# Shaping a minibinder against an Actinomycetes amino acid transporter

The target was an Actinomycetes protein annotated as an amino acid transporter. Its site combined an exposed strand edge, a hydrophobic patch involving a helix, and the loop following that helix.

Target sequence: MLQALRDHQVDWVLSGSLVMAIYGADVTPNDLDVVPSPDPPNLRRLAGLLKDLEAIPAHDPTWKTGLSPQQCRDWSPEPPTLEHFDHLFVTRLGMLDVPPSLTGTYAELRSGAVLLELADVPVWVCAPEEVLRRIPVPPRAKDLERADTYAAVRERLRVDRHPHGASRWESNENSSSSWPDQAR

Starting 63-residue minibinder: MEDVYIMENGKPRLLIRVTEKDGKRRATLYDAHENENGEIEYKKSKPLSDLALAIARLLLGSL

Initially, the binder's first strand paired with the backbone of target E117 and A119, while its helix lay against target L18, A21 and the loop from D26 to D31. Every structure here was predicted, and every verdict on binding was computed from those models rather than measured. Each mutant was compared with its parent, the best design so far, and all mutations were in the binder.

## The binder helix and its surroundings

L14F+L58W was predicted to impair binding severely. In the parent, second-strand L14 touched target I22, and helical L58 rested on target P29 and D31. The mutant could not be placed reliably. The larger aromatic rings may have crowded the interface, though neither was tested alone.

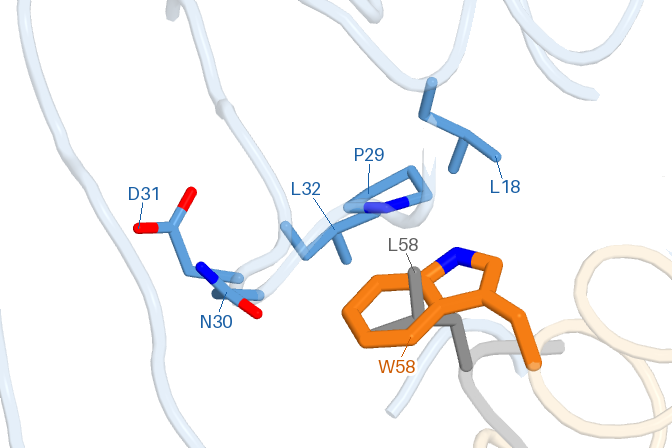
L58W beside target P29, N30 and D31, with the old side chain gray, the new one orange and target residues blue. Dashes in these pictures mark polar contacts in a single prediction; some don't hold up in repeat predictions, and the text doesn't count them.

K46M+I55A was expected to reduce affinity greatly, and no dependable binding arrangement emerged. Binder loop residue K46 had only grazed target G24 and D26, whereas helical I55 had nestled against target L18, A21 and P29. Lost hydrophobic bulk at 55 was a plausible cause, although K46M could have contributed.

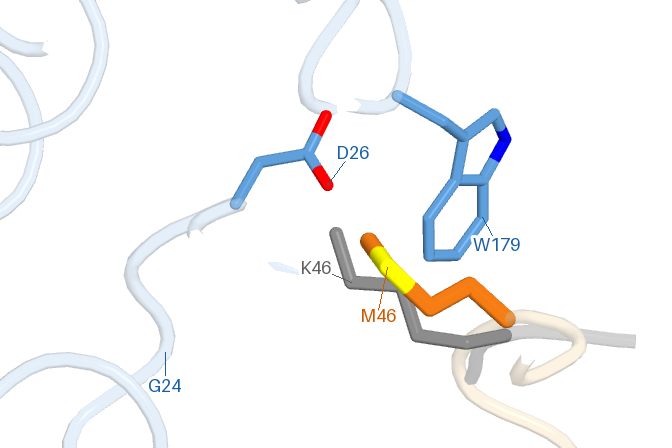
K46M near target G24 and D26, with the mutant overlaid on the parent's pose.

For E8K+L51Y, the prediction was impaired binding. First-strand position 8 still touched target V114 and L116, and helical position 51 still met target D26 and V27. The binder shifted, and its K46 gained a salt bridge to target D26, so the contacts did not explain the decline.

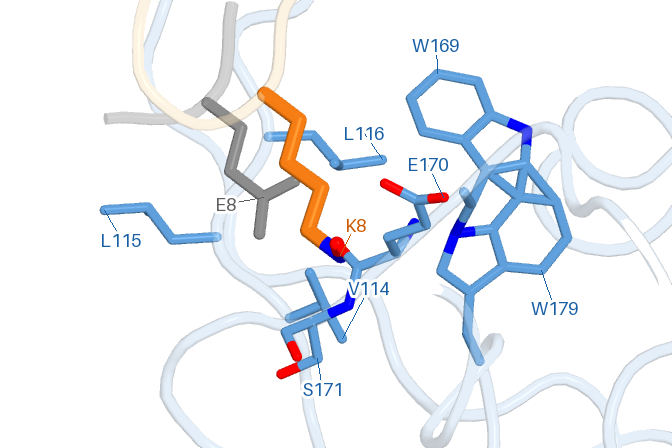
E8K near target V114, L115 and L116.

## Along the target loop and strand edge

P47Q+D50E+A54S was predicted to improve binding and became the parent. In the binder loop, P47 had lacked a stable contact; in the shifted complex, Q47 hydrogen-bonded to the backbone of target G24 and leaned on D26. On the helix, S54 replaced alanine's faint contacts with a hydrogen bond to the backbone of target P29, while E50, like D50, only brushed target T28. Polar side chains can satisfy a loop's exposed backbone groups, which may explain the joint gain.

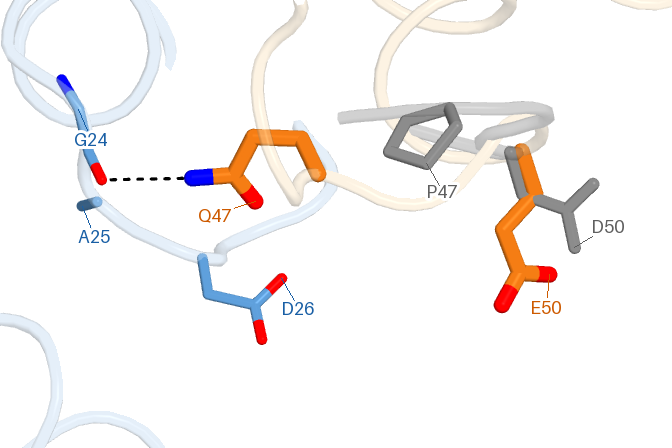
P47Q+D50E near target G24, A25 and D26, with the old binder overlaid on the new pose.

Y5I+S54Y was predicted to be highly damaging and left the binder's placement uncertain. Binder Y5 had paired with target A119 through its backbone, which isoleucine could in principle preserve. At 54, tyrosine probably held its hydroxyl too far out to reproduce serine's bond to target P29, but the two effects were not separated.

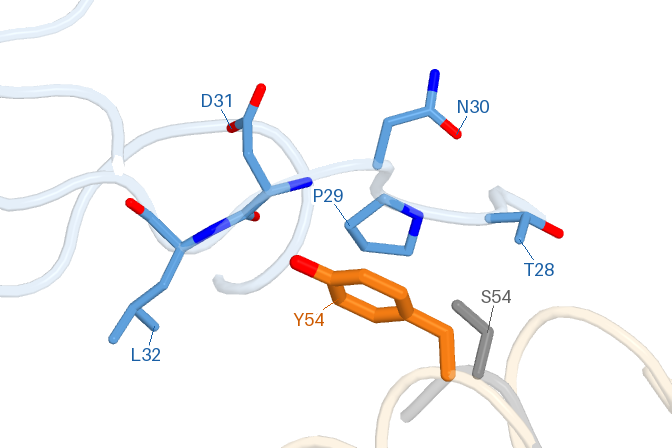
S54Y beside target T28, P29 and N30.

A large reduction in affinity was expected for M7E+E8R+S54G, which yielded no trustworthy complex. Binder M7 had paired with target E117, and E8 had touched target L116. Glutamate at 7 might have repelled target E117, while glycine removed the hydroxyl that bonded to target P29 and may have loosened the binder helix.

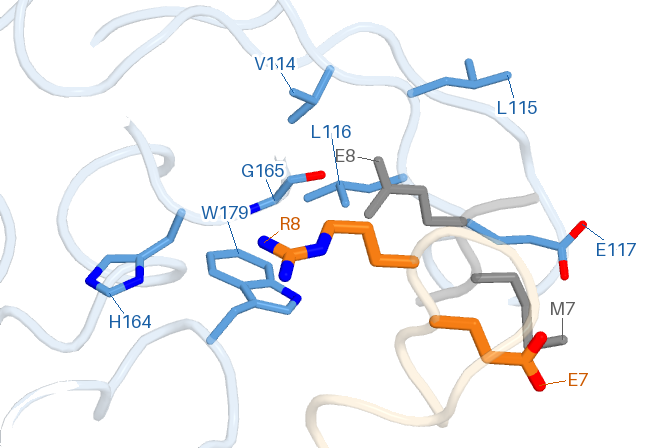
M7E+E8R near target V114, L116 and E117.

L48S+I55M was expected to enhance affinity, and both mutations were carried forward. Unlike L48, which had no lasting contact, binder loop residue S48 hydrogen-bonded through its backbone to target D26. M55 kept isoleucine's contacts with target L18 and P29, but not A21. As the binder shifted, its Q47 exchanged a hydrogen bond to the backbone of target G24 for one to A21, and its R13 reached target Y23. A closer loop fit and flexible hydrophobic packing may both have helped.

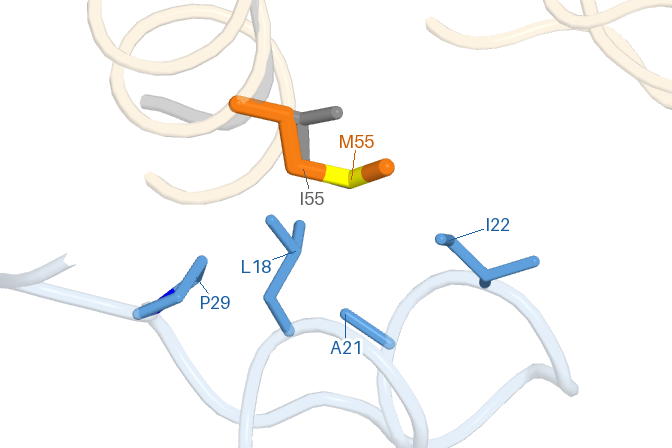
I55M among target L18, A21, I22 and P29.

## The rim and the end of the binder helix

E8Y+E36P was predicted to impair binding sharply, with no reliable placement. In the parent, E8 touched target L116, and loop residue E36 scarcely reached target N172. These modest contacts explained little, though proline might have distorted the binder loop.

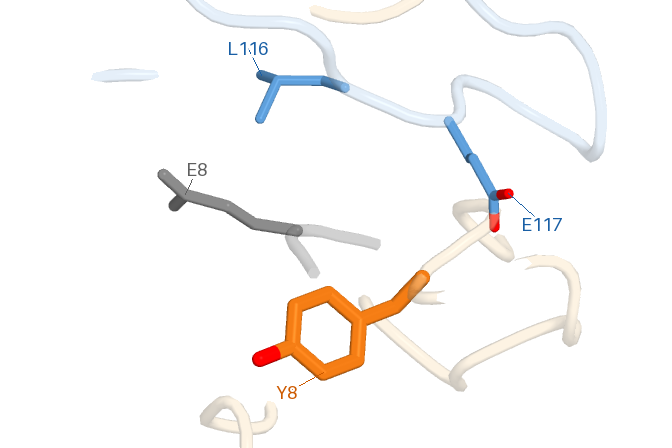
E8Y near target L116 and E117, with the mutant overlaid on the parent's pose.

E8Y+L59M+S62N was predicted to be tolerated, without displacing the parent. Y8 added target V114 to the L116 contact. Helical L59 had touched target L2 and L118; M59 kept only L2, adding a backbone hydrogen bond to it. Loop position 62 stayed unengaged. The binder moved and traded other contacts, perhaps with no net benefit. Tolerance of Y8 here cast suspicion on E36P in the preceding mutant.

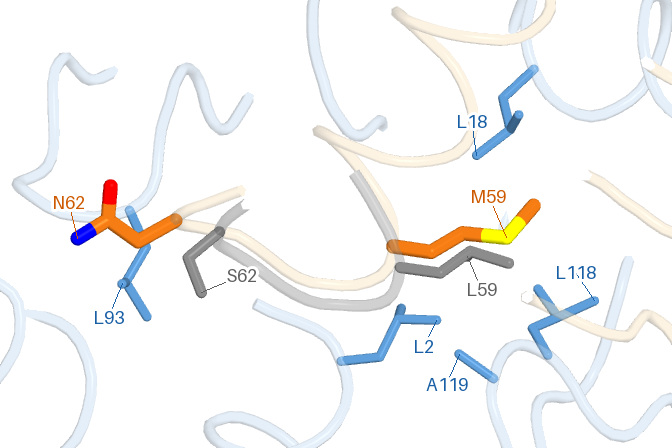
L59M+S62N near target L2, L93 and L118.

## The hydrophobic contacts

I6K+L51V was expected to reduce affinity markedly. First-strand I6 had touched target I22, L116 and L118, and lysine lost I22. V51 retained target D26 and V27 but lost leucine's reach to A21 and T28 as the binder shifted. A charge in a hydrophobic patch and a shorter helix side chain were both plausible costs.

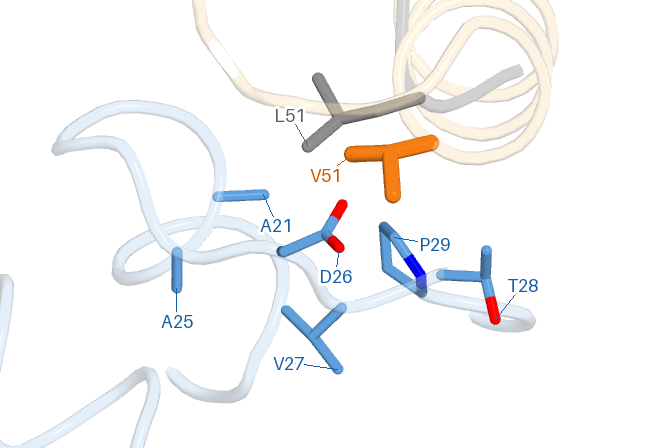
L51V beside target A21, D26, V27 and T28.

M7L+L58Y was predicted to be damaging. L7 preserved methionine's interactions with target E117. Y58 extended leucine's contacts with target P29 and D31 to N30 and L32, and hydrogen-bonded to that loop's backbone. This richer set of contacts did not account for the poorer outcome.

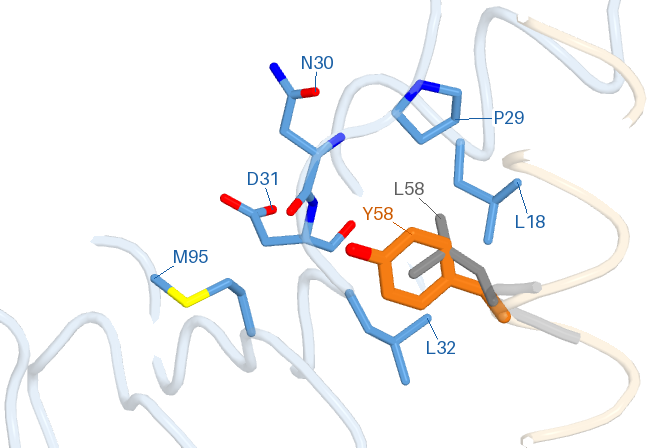
L58Y against target P29, N30, D31 and L32.

## The paired strand and the helix face

No appreciable change in affinity was expected from E8Y+S62N, so the parent stayed. Y8 reached target V114 and P180 as well as L116, while N62, like serine, found no steady partner. The shifted binder lost contacts with target Y23 and T28, possibly offsetting the gains.

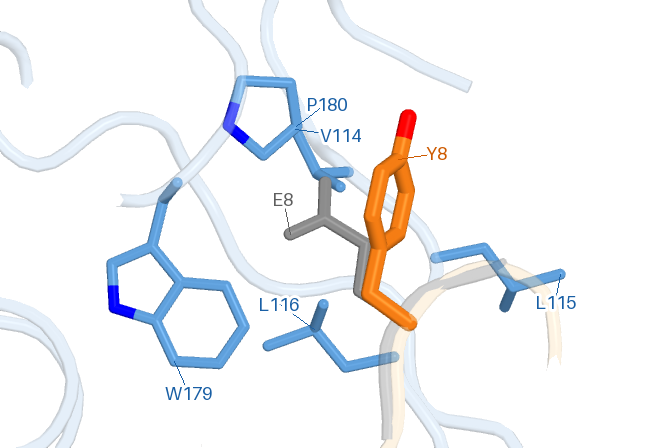
E8Y near target V114, L116 and P180.

M7K+E8Y+R13K was predicted to be neutral and was not kept. K7 retained the pairing with target E117, and Y8 spread beyond target L116 to V114, W169 and E170. With the binder repositioned, second-strand position 13 left target Y23 and hydrogen-bonded to the backbone of W169. These peripheral contacts appeared interchangeable.

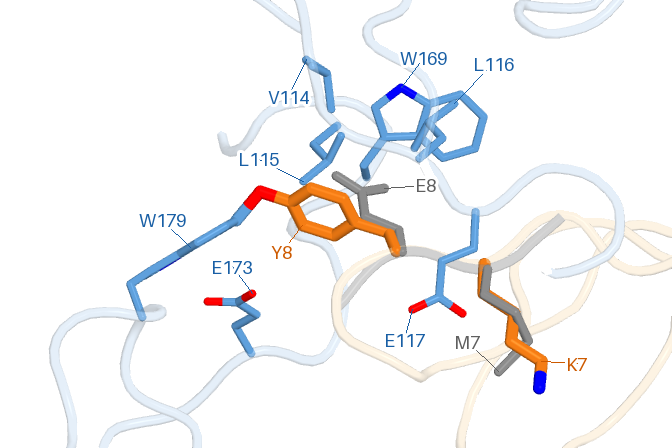
M7K+E8Y near target L116, E117 and W169, with the old binder overlaid on the new pose.

M7K+L59M left predicted binding essentially unchanged, and the parent was retained. Position 7 still paired with target E117, and position 59 still met target L2 and L118. Methionine apparently supplied much the same hydrophobic surface as leucine.

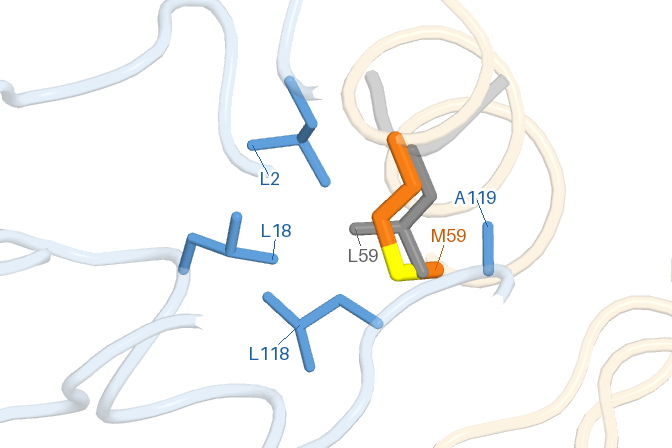
L59M among target L2, L18 and L118.

E8A+M55Q+L58V was predicted to be severely damaging, and no convincing complex formed in the model. Polar glutamine may have suited target L18 and P29 less well than methionine, and valine may have fallen short of target P29 and D31. Alanine also shortened the side chain that had met target L116.

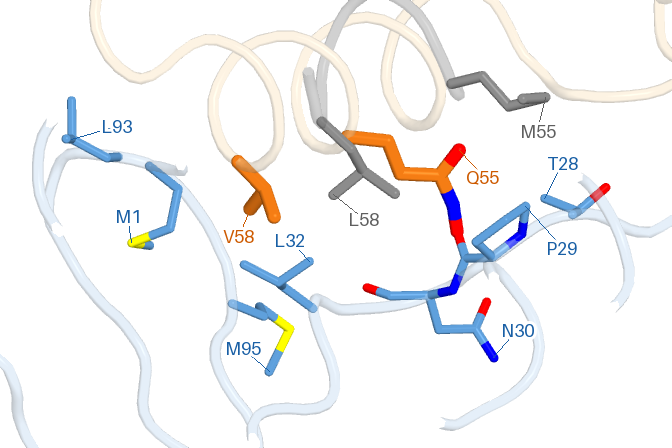
M55Q+L58V near target T28, P29 and L32.

Y5F+E8A was expected to leave affinity about the same and was not adopted. F5 kept the backbone bond to target A119, suggesting that tyrosine's hydroxyl was dispensable. In the shifted complex, A8 only skimmed target L116, where glutamate had rested. Its tolerance pointed toward the helix mutations as the preceding mutant's problem.

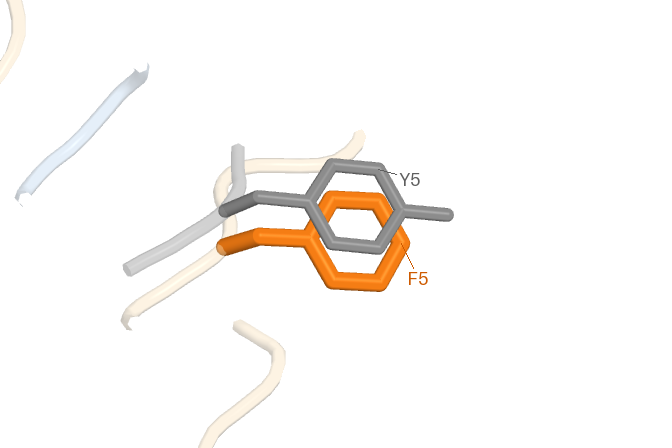
Y5F, with no target residue close enough to be drawn.

## The whole interface

The best design overall carried P47Q+L48S+D50E+A54S+I55M. Its interface was modelled with confidence, and it was predicted to bind better than the start.

Final sequence: MEDVYIMENGKPRLLIRVTEKDGKRRATLYDAHENENGEIEYKKSKQSSELALSMARLLLGSL

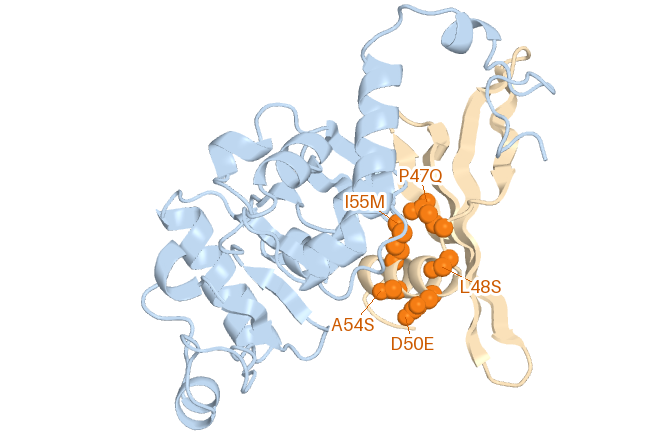
The final complex, with the target pale blue, the binder pale orange and side chains that differ from the start as orange spheres.

The predictions favored backbone pairing from binder positions 5 and 7 to target A119 and E117, with hydrophobic I6 between them facing target I22, L116 and L118. On the binder helix, they favored nonpolar, nonaromatic side chains: leucine at 51 and 58 against the target loop, methionine at 55 against target L18 and P29, and leucine or methionine at 59 near target L2. Hydrogen bonds to the target loop came from binder Q47, the backbone of S48 and the small polar S54, although each arrived with other mutations.

Binder positions 7, 8, 13 and 62 accepted some substitutions without predicted gain. Judging from combined mutations, the changes to avoid were charge at 6, aromatic bulk at 14, 51, 54 or 58, valine at 51 or 58, alanine or glutamine at 55, glycine at 54, proline at 36 and possibly glutamate at 7.